The binder covered a surface of the LmsL-like C-type lectin from Gekkota (geckos) formed by a helix, a short stretch of strand and several loops, where aromatic side chains lay among charged and polar ones. The target sequence, which may be one domain of the protein, was: MTLFAGLFFCLLGSLLSSSWAEAAPQPELQAGTHCPFNTHSIKEGNAWYCYELYERPRSFPKAEVVCQQNRNGGHLASITSKKQTESIGGYISEISKEKARVWIGLYREQNSDLVRGWRWTDGSFFDYKNWVKGEPNNAGGDEFCVELTAESGFERWNDVSCSSEKSFLCRWRVL

The starting design was a 64-residue minibinder: MRIEGYNFEILNRPTRFREDDDTWIQFRARDRDDDGRRRDDDDRYLVFIEFDPNGNYSLLRFKV

The two are predicted to dock like this:
């Protein structure tokens, strides 16, 4: 703790003003939709949402940062219905070149309670579940982040270490 | 720990991992006020801090 915290504190103390200087891309919107070209759209209630698969492997927190930086209101995707599950699975299955597993925005606190404390990074209400059979299992004791598995057609959820690097799915609201 | 207007009380042994040239630090925390007192909501967070080789950093925290 002290050595780690001391090192961390010294580095952070010299950089109290963080710079988020990377310019967000401004993609062209597709005709007839409010989502950028080569992204996927789903109407959810009275609003449209855009989904974008990124295949440069990233850790969970870096993936969330990329989603937030690249799109206004962007986050790792929440999945709160069977309609979203099937639509997203079809999108990823069709366009993925790497067929790597995919981060979604589900996480929990570091404790042994695998039933409670799951939350979406975008603040969506958590009640819909689509775990792979036998998950979440917190294998290794540090599995706090959630991926879509390739063998399920990118529809089923597995808990894994947040430091694992993989493809990721961003989601944001149009308008 | 004080960073970006937060005064974190670290609740576990932090973990560290590398990604590209960056280093990430992951820990659980409570956010305390400037006097070190526990805030009324007593919320807990999963916190990630990334720093690059030049010492620039960014912070992410998620309520748990």
């Amino acid at each position: 703790m002290t050595l780690f915290a001391g090192l961390f504190f010294c580095l952070l103390g010299s950089l109290l003003s963080s710079s988020w200087a990377e310019a967000a891309p401004q993609p062209e919107l597709q005709a007839g939709t409010h989502c950028p070209f080569n992204t996927h759209s789903i109407k959810e209630g009275n609003a449209w949402y855009c989904y974008e698969l990124y295949e440069r492997p990233r850790s969970f927190p870096k993936a969330e940062v990329v989603c937030q930086q690249n799109r206004n209101g962007g986050h790792l995707a929440s999945i709160t219905s069977k309609k979203q599950t099937e639509s997203i699975g079809g999108y990823i299955s069709e366009i993925s070149k790497e067929k790597a597993r995919v981060w979604i925005g589900l996480y929990r606190e570091q404790n042994s309670d695998l039933v409670r404390g799951w939350r979406w990074t975008d603040g969506s209400f958590f009640d819909y579940k689509n775990w792979v059979k036998g998950e979440p299992n917190n294998a290794g004791g540090d599995e706090f982040c959630v991926e879509l598995t390739a063998e399920s057609g990118f529809e089923r959820w597995n808990d894994v270490s947040c430091s694992s690097e993989k493809s990721f799915l961003c989601r944001w609201r149009v308008l | 720990m004080r960073i970006e207007g937060y005064n974190f009380e670290i609740l576990n042994r932090p973990t560290r991992f590398r990604e590209d040239d960056d280093t990430w630090i992951q820990f659980r925390a409570r956010d305390r006020d400037d006097d070190g007192r526990r805030r009324d909501d007593d919320d807990r967070y999963l916190v990630f801090i990334e720093f690059d080789p030049n010492g620039n950093y960014s912070l992410l925290r998620f309520k748990v």

The site included the target's helix around Phe60, Pro61 and Lys62, and its loops bearing Ser59, Tyr107, Glu109 and Ser163. All structures and outcomes here were computed, and no affinity was measured. Each mutant was built on, and compared with, the working design, meaning the best one up to that point.

Gly55Met, compared with the starting design, was predicted to reduce affinity greatly. Binder Gly55 had no steady contact with the target, and the mutant could not be placed with confidence. Contacts did not explain the loss, though the binder's fold may have depended on the backbone freedom of glycine.

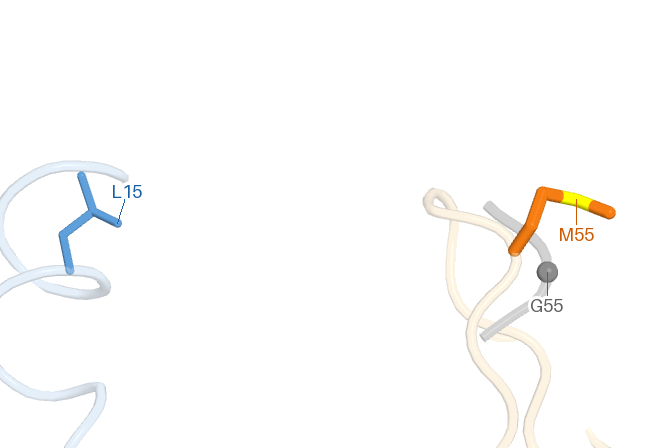
Gly55Met near target Leu15, with the old side chain in gray, the new one in orange and target residues in blue. These views use one predicted model apiece and draw its polar contacts as dashes; the discussion ignores those that don't recur across predictions.

For Glu19Asn, computed binding went down steeply. Binder Glu19 had hydrogen-bonded to target Ser59 and its backbone, and lain against target Arg58, Lys62 and Glu165. The mutant yielded no reliable binding mode. Asparagine is shorter and neutral, so the reach and charge of glutamate probably mattered more than any repulsion from Glu165.

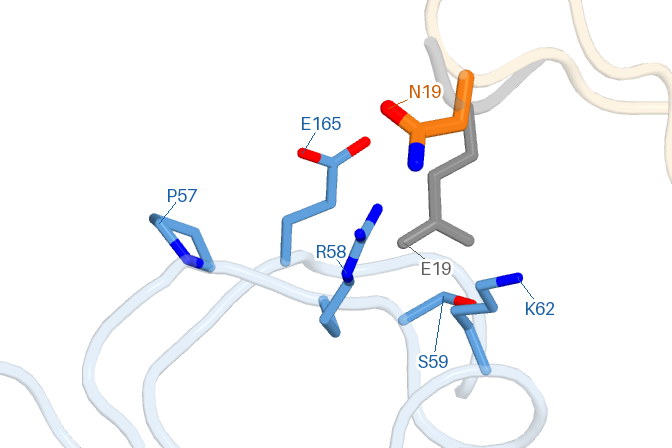
Glu19Asn, laid onto the earlier design's pose, with target Pro57, Arg58, Ser59, Lys62 and Glu165.

With Tyr57Met in place, the binder was predicted to roughly match the working design. Neither side chain engaged the target consistently. Binder Asn12 and Arg28 lost their contacts with target Gln110 at no evident cost, and the edit was not retained.

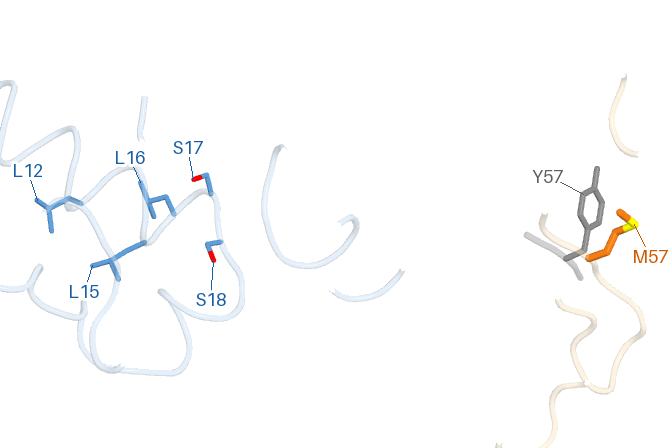
Tyr57Met with target Leu12, Leu15, Leu16, Ser17 and Ser18.

The combination of Pro14Phe and Leu60Phe was predicted to lower affinity sharply. Binder Pro14 had made no lasting contact, whereas binder Leu60 had rested on Pro61, Glu64 and Val65 of the target helix. No dependable complex emerged. A larger ring may have crowded the helix, or removing proline may have loosened a binder loop; the pair could not distinguish these possibilities.

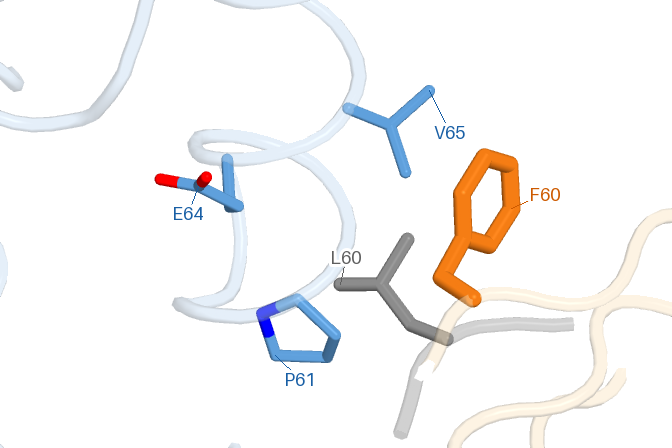
Leu60Phe with target Pro61, Glu64 and Val65.

On introduction of Thr15Lys, modelled binding went up. Binder Thr15 had no steady partner, but lysine formed a salt bridge with target Asp142 and hydrogen bonds with target Ser161 and Ser163. Its long, positively charged side chain apparently reached polar groups that threonine could not. Although binder Leu60 lost contact with target Val65, this mutant became the working design.

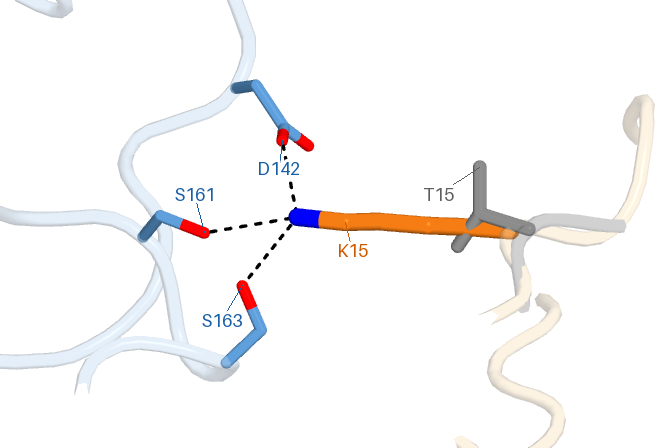
Thr15Lys with target Asp142, Ser161 and Ser163.

Carrying Glu50Lys, the binder was expected to underperform the working design. Binder Glu50 had formed a salt bridge with target Lys62, and the edit put a positive charge beside that same lysine. Trading attraction for repulsion was the likely cause, and glutamate was kept.

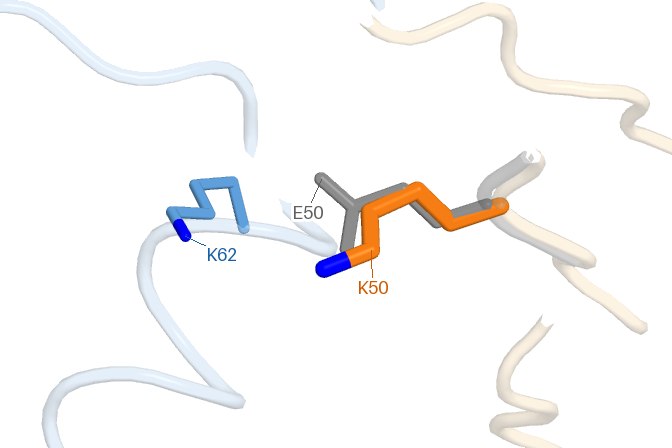
Glu50Lys with target Lys62.

Phe17Ile was predicted to weaken affinity severely. The ring of binder Phe17, on the same strand as Lys15 and Glu19, had lain over target Ser59 and Ser163. With isoleucine, the binder's position became uncertain. Hydrophobicity alone thus seemed insufficient, perhaps because a branched aliphatic side chain could not cover the surface as a flat ring did.

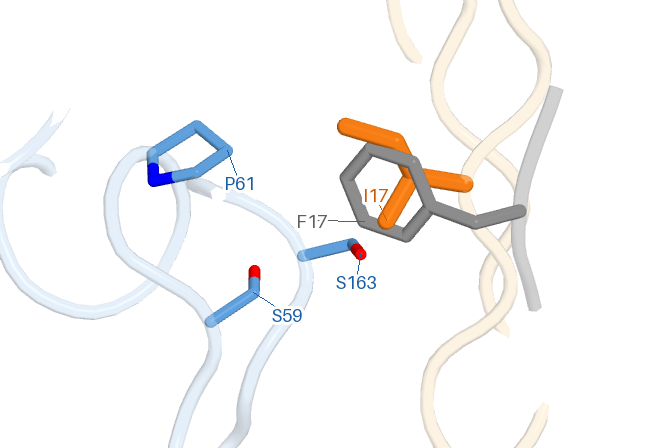
Phe17Ile with target Ser59, Pro61 and Ser163.

In the case of Phe17Trp, predicted binding rose. Tryptophan kept the contacts with target Ser59 and Ser163 and extended to target Pro61. Proline rings sit favorably against aromatic faces, and the broader indole plausibly buried more of this patch. The edit was carried forward alongside Lys15.

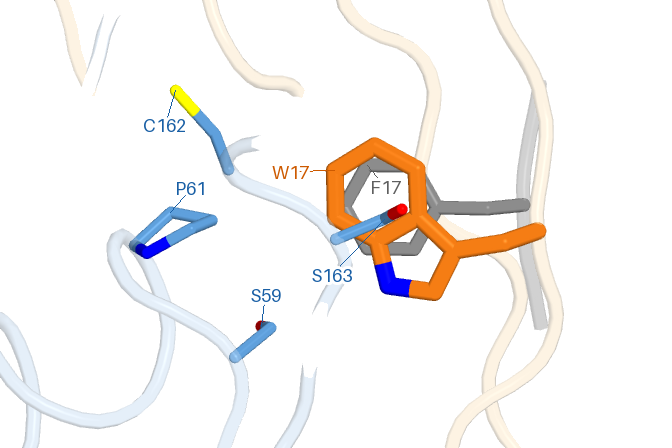
Phe17Trp with target Ser59, Pro61, Cys162 and Ser163.

With Trp17His, the modelled binder fell far short of the working design. Where tryptophan had spanned target Ser59, Pro61 and Ser163, histidine gave no trustworthy arrangement of the complex. Its ring is aromatic but small and polar. Taken with the isoleucine result, this suggested a need for a large, mostly nonpolar aromatic face.

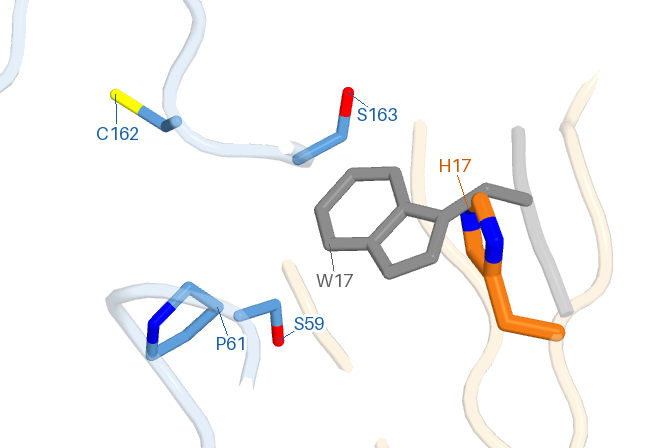
Trp17His with target Ser59, Pro61, Cys162 and Ser163.

Arg28Ser and Phe62Leu together were predicted to enhance affinity. Binder Arg28 had formed a salt bridge with target Glu109 and touched target Gln110. Serine stayed against both, hydrogen-bonding to Glu109 and to the backbone of Gln110. Binder Leu62 kept the phenylalanine's contacts with target Phe60, Tyr107 and Thr121, but no longer met target Glu64. Elsewhere, binder Asn12, Arg44 and Leu46 gained contact with target Gln110, Glu109 and Phe144, respectively. The smaller side chains may have let the surfaces settle closer, although neither edit could be credited alone. Both entered the working design.

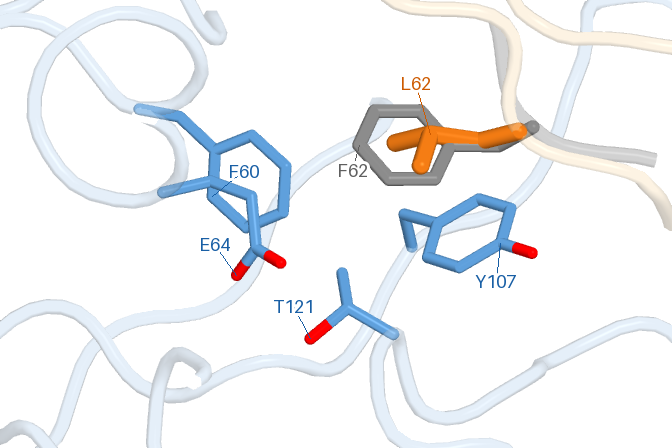
Phe62Leu with target Phe60, Glu64, Tyr107 and Thr121.

For Val64Gly, computed binding stayed about level. The binder's terminal valine had lain against target Tyr107, Arg108, Glu109 and Arg119, whereas glycine only grazed Glu109 and Arg119. Binder Gln26 and Leu46 gained contacts with target Gln110, while the Asn12 packing there and the Leu46 contact with target Phe144 disappeared. The terminal side chain seemed to contribute little, or its loss was offset. Valine remained.

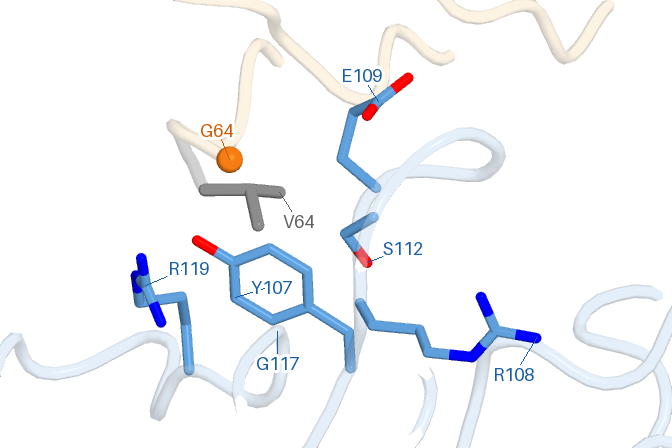
Val64Gly with target Tyr107, Arg108, Glu109, Ser112, Gly117 and Arg119.

With Leu62Val in place, the binder was predicted to trail the working design by a wide margin. Binder Leu62 had reached target Phe60, Tyr107 and Thr121, but valine reached only Tyr107. Binder Val64 also came away from target Tyr107 and Arg119. Valine, shorter and branched close to the backbone, probably left this largely hydrophobic site underfilled.

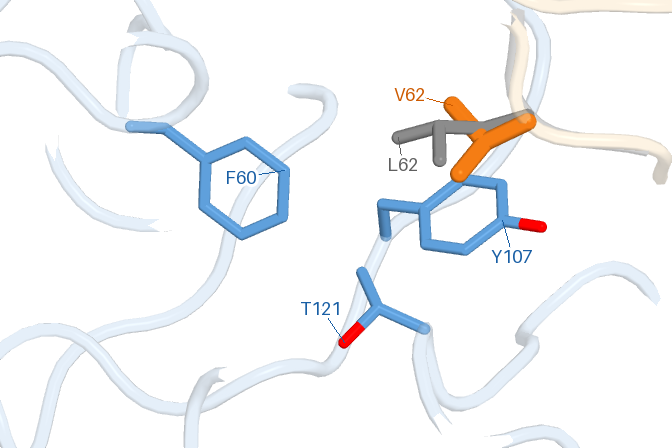
Leu62Val with target Phe60, Tyr107 and Thr121.

Leu62Glu was predicted to reduce affinity greatly. Glutamate still touched target Tyr107 and Thr121, but lost target Phe60 and brought a negative charge close to target Glu64. Packing of binder Ser28 against target Glu109, and of binder Val64 against target Arg119, also lapsed. Both valine and glutamate had lost the Phe60 contact, which pointed to a need for nonpolar bulk extending that far; repulsion likely added to the cost here.

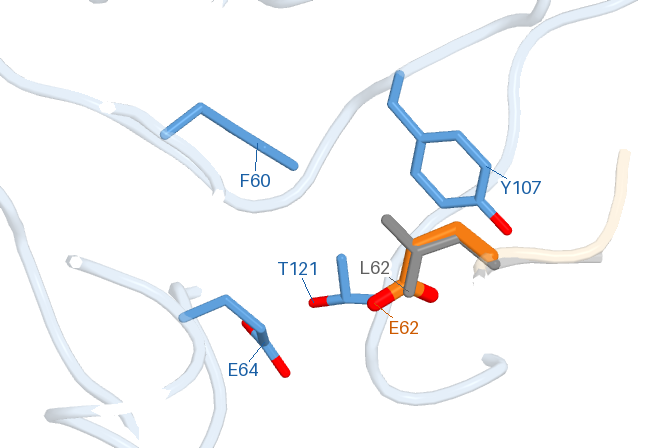
Leu62Glu with target Phe60, Glu64, Tyr107 and Thr121.

When Lys15Thr was paired with Val64Ala, modelled binding changed little. Threonine gave up the lysine's salt bridge to target Asp142 and its hydrogen bonds to target Ser161 and Ser163, merely brushing Asp142. Alanine retained only target Glu109 among the valine's partners, and binder Gln26 gained contact with target Cys162. Given the earlier benefit of lysine, the contacts did not readily explain this tolerance. Neither edit was adopted.

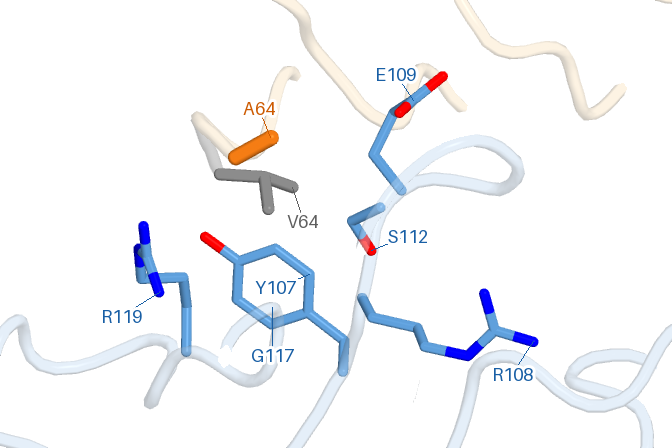
Val64Ala with target Tyr107, Arg108, Glu109, Ser112, Gly117 and Arg119.

Bearing Ile3Val, the binder was expected to bind about as well as the working design. This position, on the binder's first strand, had no steady target contact with either residue. The loss of contact between binder Val64 and target Arg119 had no apparent effect, and isoleucine was kept.

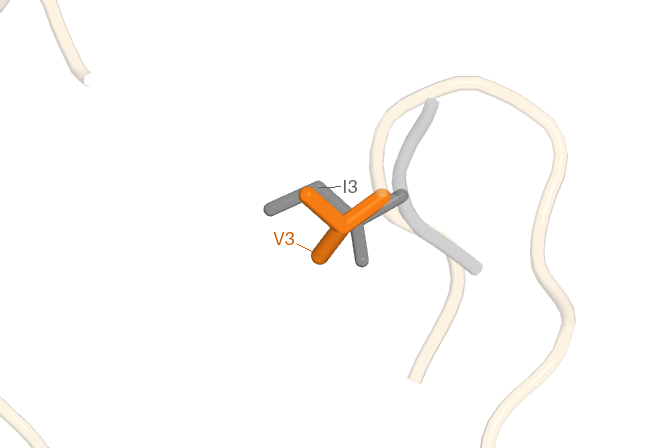
Ile3Val, with no target residue near enough to be drawn.

Glu19Arg combined with Arg44Thr was predicted to cut affinity drastically. Binder Arg19 formed a salt bridge with target Glu165, but lost the glutamate's hydrogen bonds to target Ser59 and its contact with target Lys62. Binder Thr44 scarcely reached target Glu109, with which arginine had formed a salt bridge. Binder Asp20 also lost its salt bridges to target Arg56 and Arg58, and binder Ser28 its hydrogen bond to Glu109. The new charge pair evidently did not make up for these losses. The result agreed with Glu19Asn, although the blame could not be divided between the edits.

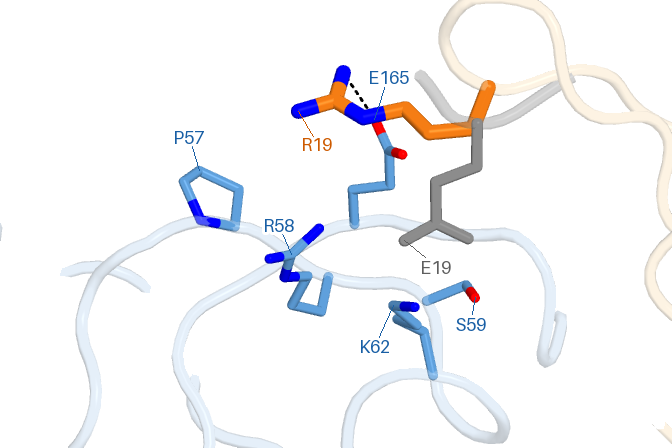
Glu19Arg with target Pro57, Arg58, Ser59, Lys62 and Glu165.

For Val64Ala alone, predicted binding held roughly steady. Alanine again touched only target Glu109, giving up target Tyr107, Arg108 and Arg119, and it was not adopted. Because this edit was about neutral by itself, it was unlikely to have masked a large penalty from Lys15Thr. The binder's Lys15 therefore seemed to matter less in this design than when first introduced.

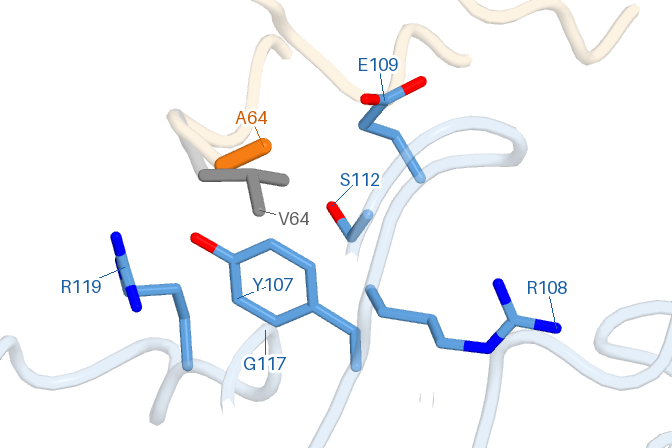
Val64Ala, as a single edit, with target Tyr107, Arg108, Glu109, Ser112, Gly117 and Arg119.

With Ser28Ile and Glu50Arg in place, the binder was predicted to underperform the working design. Binder Ile28 lay against target Glu109 but, lacking a hydroxyl, lost the serine's hydrogen bonds to that residue and to the backbone of target Gln110. Binder Arg50 found no steady partner in place of the salt bridge to target Lys62. Binder Asn12, Arg44 and Val64 also lost packing against target Gln110, Glu109 and Arg119, respectively. Either edit could have been responsible, though the decline was consistent with Glu50Lys.

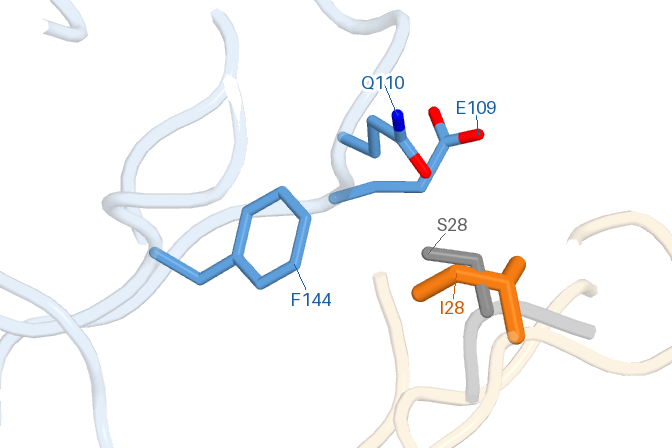
Ser28Ile with target Glu109, Gln110 and Phe144.

Arg61Ala, compared with the working design, was predicted to enhance affinity. Neither arginine nor alanine at this binder position made steady contact with the target, so contacts did not account for the gain. An indirect effect on the strand carrying binder Leu60 and Leu62 was possible. The edit was retained.

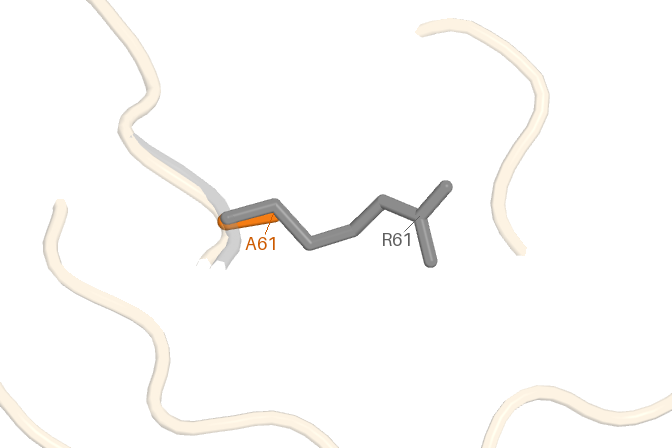
Arg61Ala, with no target residue within drawing range.

The best design overall carried Thr15Lys, Phe17Trp, Arg28Ser, Arg61Ala and Phe62Leu. It had a confidently modelled interface and was predicted to bind far better than the starting design. Its sequence was: MRIEGYNFEILNRPKRWREDDDTWIQFSARDRDDDGRRRDDDDRYLVFIEFDPNGNYSLLALKV

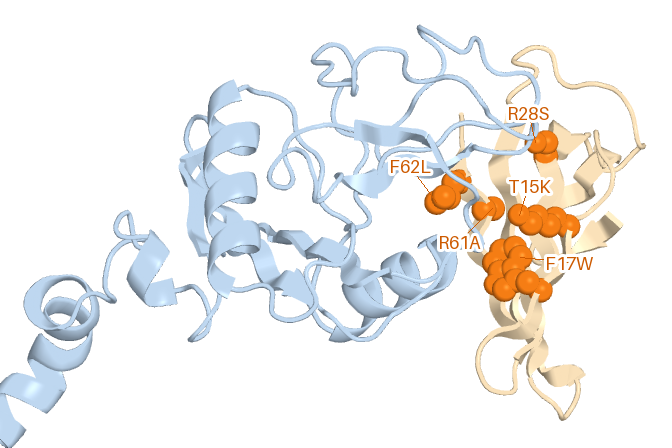
The final complex, with the target in pale blue, the binder in pale orange and side chains that differ from the start as orange spheres.

Overall, the predictions favored an interface anchored by binder positions 17, 19 and 62. Position 17 called for a large aromatic ring, preferably tryptophan, over target Ser59, Pro61 and Ser163, and position 19 for glutamate hydrogen-bonded to target Ser59. Position 62 suited a nonpolar side chain long enough to reach target Phe60 as well as Tyr107 and Thr121, such as leucine. Binder Trp24, Phe48 and Leu60 supplied further nonpolar cover around target Pro61, although none was varied alone.

Around these anchors, the models favored an acid at binder position 50 opposite target Lys62. Lysine at 15 near target Asp142 helped in one background but appeared dispensable later. Serine at 28 and arginine at 44 suited the target's Glu109 loop, on the evidence of paired edits only, and alanine at 61 was preferred for reasons that remained unclear. Binder positions 3, 57 and 64 tolerated the substitutions tried. The predictions argued against isoleucine or histidine at 17, replacement of glutamate at 19, a positive charge at 50, methionine in place of Gly55, and a short or acidic side chain at 62.